Engineer: The target is the bacterial endoribonuclease YoeB: MGYKLKFSKYALKDAKRLEECGLDKKAKEILKILKENPYQNPPPYEKLKGNLRGKLSRRINIQHRIIYEVLDEEKIVKIYRMWTHYK

The starting nanobody, numbered sequentially along its chain, is: QVQLVESGGGLVQAGGSLRLSCAASGSPIFLYEMGWYRQAPGKQREVVATSLVLGSTNYADSVKGRFTISRDNDKNTVDLQMNNLKPEDTADYYCRAEGILIDEEDYVYWGQGTQVTVSS

Backbone model:
């Protein structure tokens, strides 16, 4: 049992930025969790609200997170972003 | 955009070994499905080995136990170690990268290939 990961074009671009910042290994650890069980706790995840309702978030560090959606019936995890924006 | 360049092909006697290397540029490959494919003259291109995103490796039955695919995400390379080579392994070998996209056709990139000839 496991999930197939699919990426937005923006998430693929985010991967390059994470590698440049030295965060690609932490991101891979989280993506491995998502592939096995996207609901695994610990480590914790957040259910997002508002215009991101239905999506989940896991922190890479204090400033960066992975935003994803789980399609349980299809066994797919959609990875939308692997970055964060501060004003 | 990913660019792939294969190297390491050549002529080798049956029973010998070769190591093919695929150097990727333009994007880090850790989120791409990577693979080695081959095409002998007059035959269809076939999968040899694949390395799934954060997952297992898969091998064609004809190469299991003899070939090993490996990634080096730091060097951005994917290698194919080929041991106990047989004349049947003679082909052009191609590196492939696939970005599995949400609701869009996957990105697919191919290298230009490297020739392997195995003599008896």
């Amino acid at each position: 049992m496991g999930y197939k990961l699919k990426f937005s074009k923006y998430a693929l671009k985010d991967a390059k930025r994470l590698e440049e910042c030295g965060l690609d290994k932490k991101a891979k650890e989280i993506l491995k969790i998502l592939k096995e069980n996207p609901y695994q706790n610990p480590p914790p995840y957040e259910k997002l609200k508002g215009n991101l309702r239905g999506k989940l978030s896991r922190r890479i560090n204090i400033q960066h997170r992975i935003i994803y959606e789980v399609l349980d019936e299809e066994k797919i995890v959609k990875i939308y972003r692997m970055w964060t924006h501060y004003k | 955009q990913v660019q792939l360049v294969e190297s390491g092909g050549g002529l080798v006697q049956a029973g010998g070994s070769l190591r093919l290397s695929c150097a990727a540029s333009g994007s880090p490959i850790f989120l791409y499905e990577m693979g080695w494919y081959r095409q002998a003259p007059g035959k269809q291109r076939e999968v040899v080995a694949t390395s799934l995103v954060l997952g297992s490796t898969n091998y064609a039955d004809s190469v299991k136990g003899r070939f090993t695919i490996s990634r080096d995400n730091d060097k951005n390379t994917v290698d194919l170690q080929m041991n106990n080579l047989k004349p049947e392994d003679t082909a052009d070998y191609y590196c492939r990268a696939e970005g599995i996209l949400i609701d869009e056709e996957d990105y697919v990139y191919w290298g230009q290939g490297t020739q392997v000839t195995v003599s008896s």

Analyst: All structures and effects on binding here are computed predictions, not measurements.

Engineer: The first mutant has L31->I in CDR1 and V53->D in CDR2. Both original residues contact target F7, and L31 also meets L12, A15 and M82. Might it bind more poorly?

Analyst: Yes, much poorer binding is expected, with no reliable pose. A charge beside the nonpolar F7 may be costly, though either replacement could be responsible. The starting design remains the template.

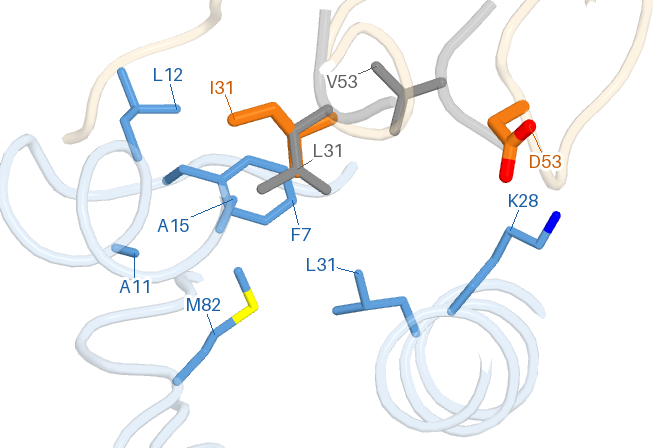
L31->I and V53->D near target F7, L12, A15 and M82, with old side chains gray, new ones orange and target residues blue. Each close-up shows one of several predicted models, with close polar atoms joined by dashes; the discussion ignores those that don't recur across predictions.

Engineer: In CDR2, T50 has no stable contact and G55 grazes target K35. How do T50->R and G55->S affect the favourability of binding?

Analyst: It is predicted to rise, so this becomes the template. The contacts are essentially unchanged and don't explain the gain.

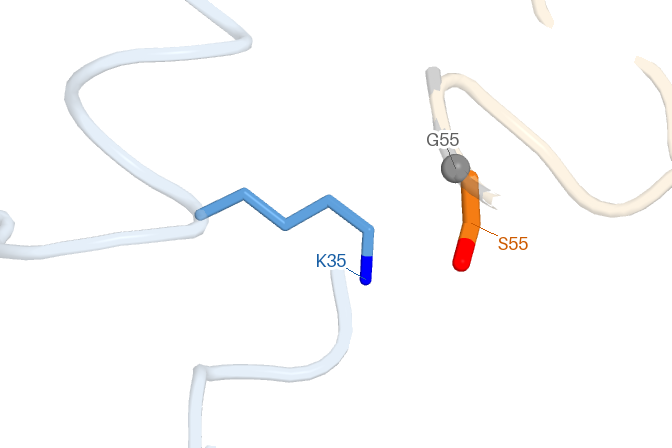
G55->S beside target K35.

Engineer: Binder P28 rests on target A15, K16 and E19, L54 meets K28, L31 and K32, and G99 brushes L12. True or false: P28->S, L54->F and G99->L would cost binding.

Analyst: True, a large loss is predicted, and the pose is uncertain. Replacing proline and glycine could reshape both CDR1 and CDR3, but the three effects can't be separated.

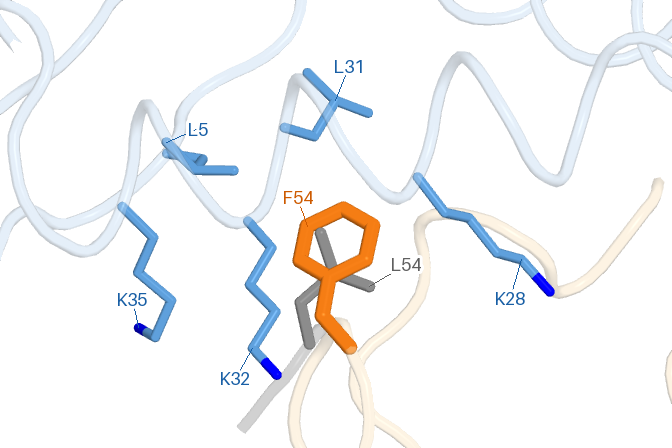
L54->F near target K28, L31 and K32.

Engineer: Binder F30 contacts target A15 and D24, while G26 skims K16 and L101 skims K6 through K9 and L12. Would G26->Q, F30->W and L101->V be preferred over the template?

Analyst: No, the template should bind better. W30 adds target K28, Q26 still skims K16, and V101 brushes fewer residues. A bigger ring evidently doesn't guarantee a better fit.

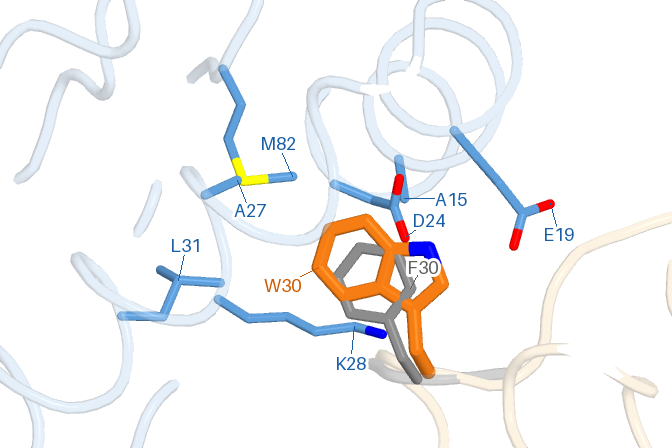
F30->W near target A15, D24 and K28.

Engineer: In CDR3, I100 and I102 hydrogen-bond backbone to backbone with target F7 and lie against K6. I102 also meets S8, K78 and Y80, and L101 only brushes this region. How do I100->P, L101->R and I102->E change affinity?

Analyst: They probably lower it sharply, and no dependable pose emerges. Proline lacks a backbone NH and could disrupt the strand pairing, while glutamate removes a nonpolar anchor.

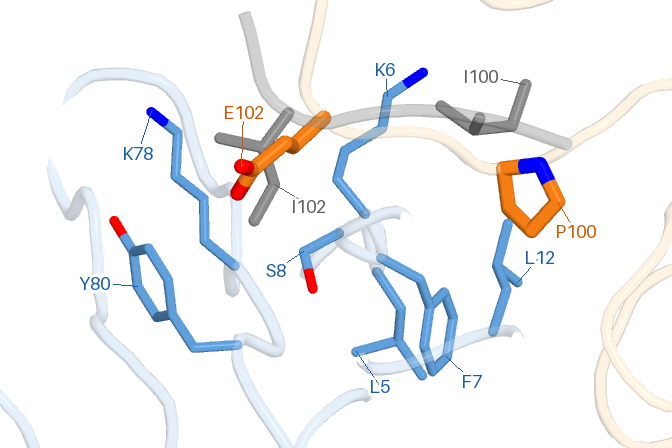
I100->P and I102->E near target K6, F7, K78 and Y80.

Engineer: Rank P28->S, E33->L and S55->G against the template. P28 sits on target A15, K16 and E19, E33 has no lasting contact, and S55 grazes K35.

Analyst: The template is predicted to bind far more strongly, and the mutant can't be placed reliably. Losing proline's rigidity and helix contact is one possible cause.

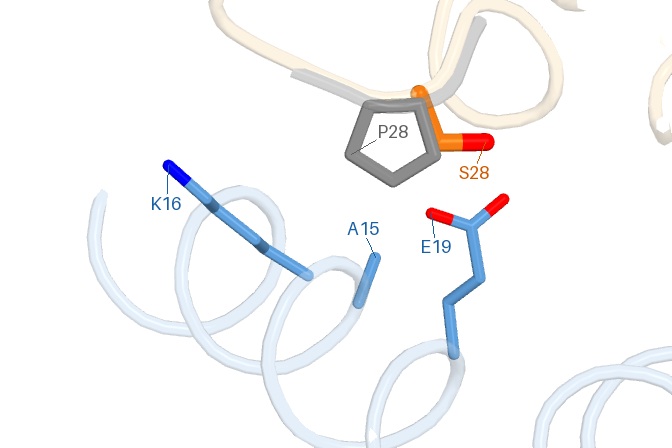
P28->S, laid onto the template's pose, near target A15, K16 and E19.

Engineer: Binder S55 grazes target K35, and Y107 in CDR3 covers K9 and L12. Might S55->M with Y107->L weaken binding?

Analyst: Yes, weaker binding is expected. Neither new residue keeps a stable contact, although binder L101 settles against target K9. Leucine may lack the reach of the tyrosine ring.

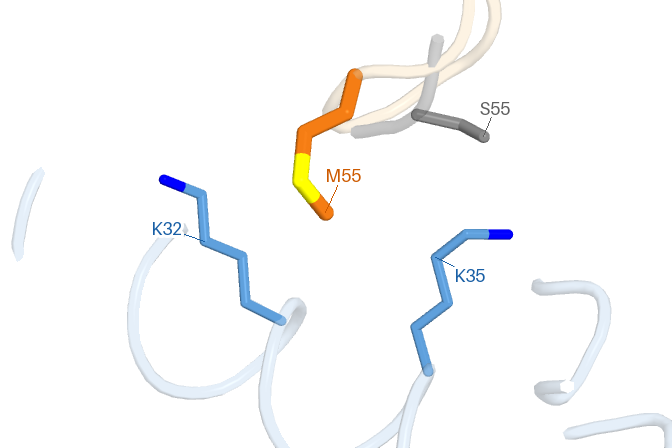
S55->M near target K32 and K35.

Engineer: Binder L31 contacts target F7, L12 and A15, P28 lies on the neighbouring helix surface, and S55 grazes K35. What do P28->S, L31->N and S55->D do to the favourability of binding?

Analyst: It falls steeply in the prediction, and the nanobody docks differently. N31 hydrogen-bonds to target Y80, while S28 and D55 hold no contact. Polar side chains probably suit the original nonpolar patch poorly.

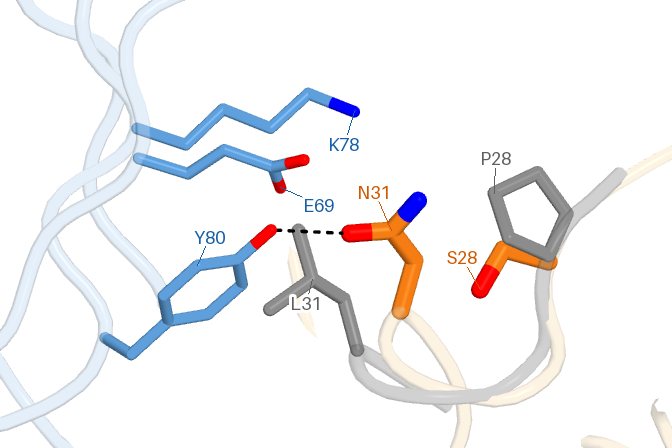
L31->N and P28->S, with the old binder laid onto the new pose, near target E69, K78 and Y80.

Engineer: True or false: P28->N, L101->H and Y107->D would cost binding. P28 meets target A15, K16 and E19, Y107 covers K9 and L12, and L101 brushes that same pair.

Analyst: True, the predicted loss is large. H101 contacts target K9, but N28 and D107 disengage. The pose shifts, moving binder F30 onto L12 and K16 and pulling binder L31 off F7 and L12. The lost nonpolar contact probably outweighs the gains.

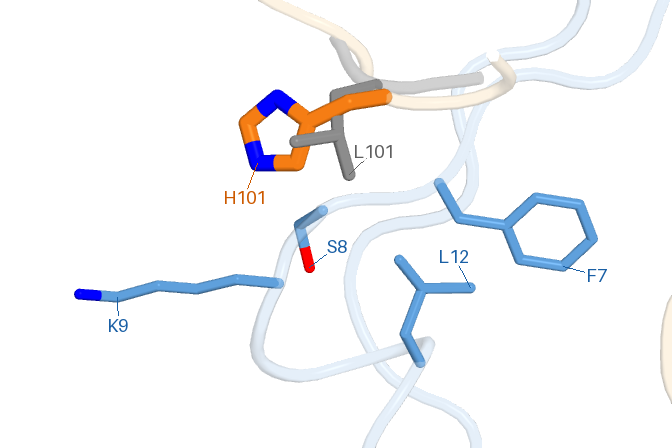
L101->H near target K9 and L12.

Engineer: Would L31->G with S55->T be preferred over the template? Binder L31 rests on target F7, L12 and A15, and S55 skims K35.

Analyst: No, the template is expected to bind better. G31 only brushes target L12, and T55 meets target L31. The pose shifts, with binder L54 reaching A15 and E19 as P28 lets go. Deleting the leucine side chain may leave a gap that forces this rearrangement.

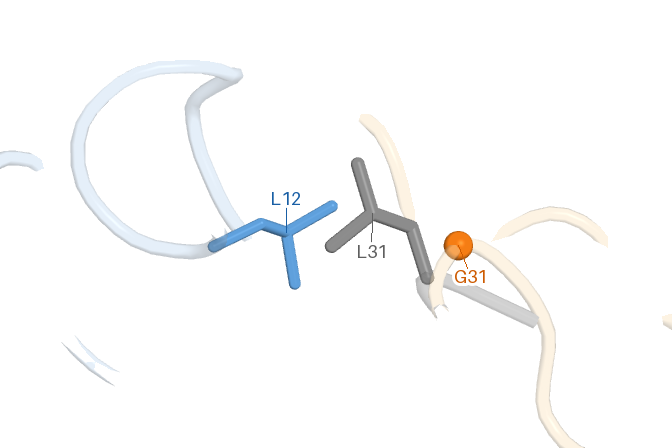
L31->G near target L12, with the old binder laid onto the new pose.

Engineer: Binder Y32 brushes target L12, I100 contacts K6 and pairs with F7, and Y107 covers K9 and L12. How do Y32->S, I100->L and Y107->G change affinity?

Analyst: They probably reduce it greatly, leaving no trustworthy pose. Two aromatic rings disappear, and leucine favours strand geometry less than isoleucine, so several causes are plausible.

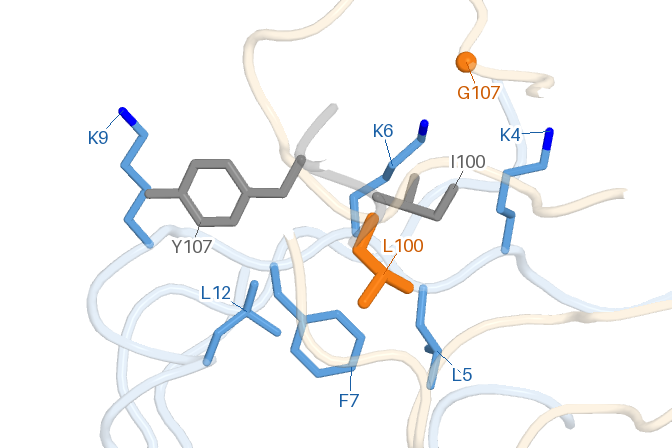
I100->L and Y107->G near target K6, F7, K9 and L12.

Engineer: Rank L31->F, I100->M and D103->W against the template. Binder L31 contacts target F7, L12 and A15, I100 pairs with F7, and D103 forms a salt bridge with K78.

Analyst: The template looks far stronger, and the mutant's pose is unresolved. Tryptophan can't keep the salt bridge, and phenylalanine may crowd the leucine's site in this pose.

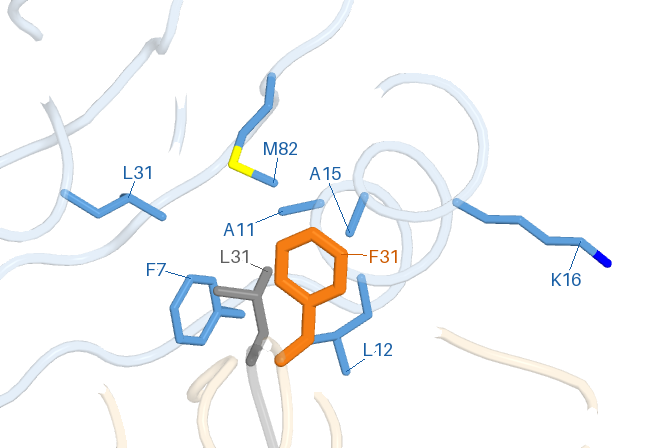
L31->F, laid onto the template's pose, near target F7, L12 and A15.

Engineer: Might L31->Y, D103->W and Y107->Q bind more poorly? The original residues contact target F7, L12 and A15, bridge to K78, and cover K9 and L12, respectively.

Analyst: Yes, much more poorly by prediction, with no settled pose. Three contact sites change together, so the tyrosine at 31 can't be judged alone.

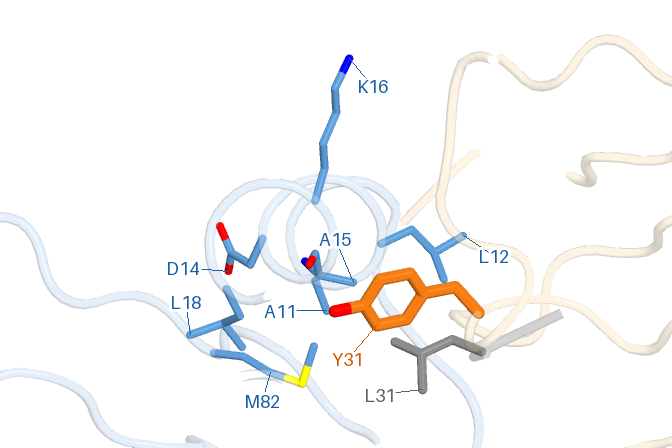
L31->Y, laid onto the template's pose, near target L12, A15 and M82.

Engineer: Binder V53 sits against target F7, and D103 bridges to K78. How is the favourability of binding affected by V53->I and D103->A?

Analyst: It is predicted to drop. I53 only grazes target F7 and K35, and A103 loses the salt bridge. Either could matter, and the extra carbon at 53 buys no closer packing.

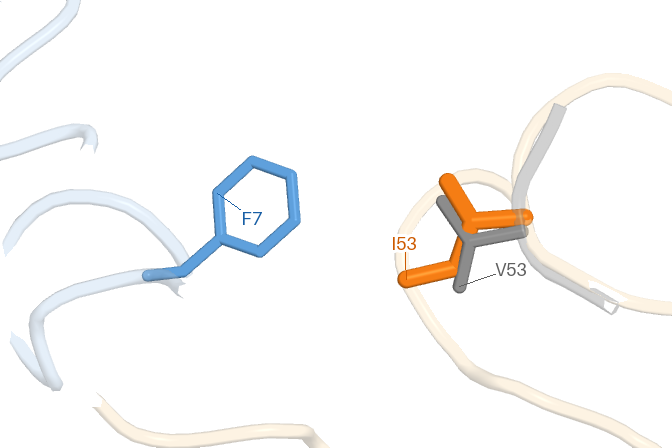
V53->I beside target F7.

Engineer: Binder L54 contacts target K28, L31 and K32, while E33 and S56 have no stable contacts. True or false: E33->L, L54->F and S56->I would cost binding.

Analyst: False, a gain is predicted, making this the template. F54 nestles among target A15, L18, E19, D24, A27, K28, L31 and M82. I56 takes up K28, L31, K32 and K35, while L33 stays out of contact.

The pose shifts: binder P28 leaves the helix, F30 moves onto target L12 and K16, and L52 meets L5. Filling the largely nonpolar pocket between the helices probably helps. L54->F and E33->L each appeared earlier in weaker mutants alongside P28->S, so context seems to matter.

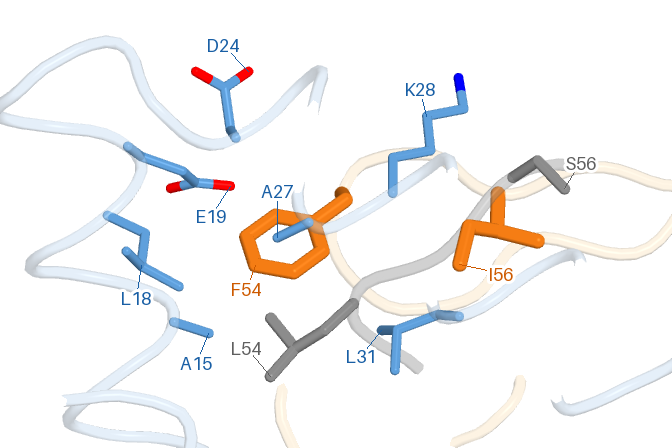
L54->F and S56->I, with the old binder laid onto the new pose, near target A15, L18, K28 and L31.

Engineer: Binder F30 now contacts target L12 and K16, L31 just brushes L12, and E105 has no stable contact. Would F30->V, L31->Y and E105->P be preferred over the template?

Analyst: Yes, this mutant should bind better and is kept. V30 retains target L12, Y31 covers K9 and L12, and P105 makes no lasting contact. Binder I100 gains L12 and E104 gains a backbone hydrogen bond with K6, while I56 loses K32. The shifted pose may give tyrosine room, and proline may steady CDR3.

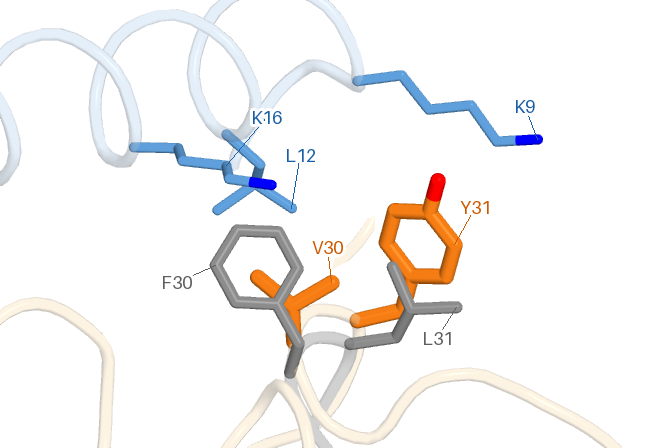
F30->V and L31->Y near target K9, L12 and K16.

Engineer: Which design is best overall?

Analyst: That last mutant, with a confidently modelled interface and far better predicted binding than the start. It carries F30->V, L31->Y, E33->L, T50->R, L54->F, G55->S, S56->I and E105->P: QVQLVESGGGLVQAGGSLRLSCAASGSPIVYYLMGWYRQAPGKQREVVARSLVFSITNYADSVKGRFTISRDNDKNTVDLQMNNLKPEDTADYYCRAEGILIDEPDYVYWGQGTQVTVSS

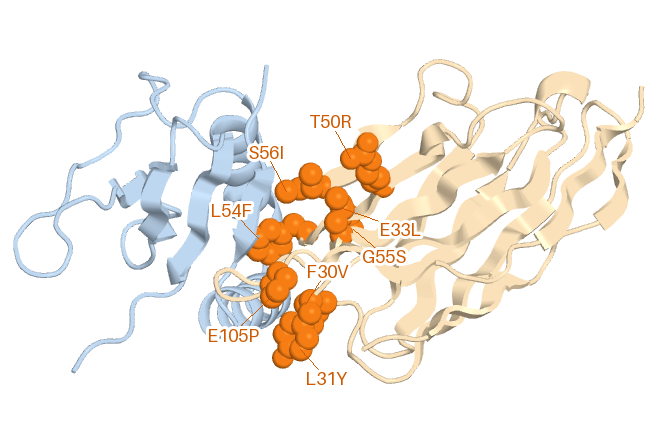
The final complex, with the target pale blue, the binder pale orange and side chains that differ from the start as orange spheres.

Engineer: What does this target want from a binder?

Analyst: The predictions favour isoleucines at binder 100 and 102, pairing their backbones with target F7, and nonpolar L52 and V53 against its ring. They favour an aromatic at 54 between the helices, with I56 against target K28 and L31. In that pose, V30 and Y31 cover target L12, and the tyrosine also reaches K9. Acidic binder residues E98 and D106 complement target K4, with D106 also bridging to K6.

They disfavour mutants that put proline or charge at 100 and 102, or polar residues at 31 and 53 in place of the original nonpolar ones. In the earlier pose, every mutant replacing binder P28, D103 or Y107 also fares worse. No replacement appears alone, so these preferences are inferences from combinations.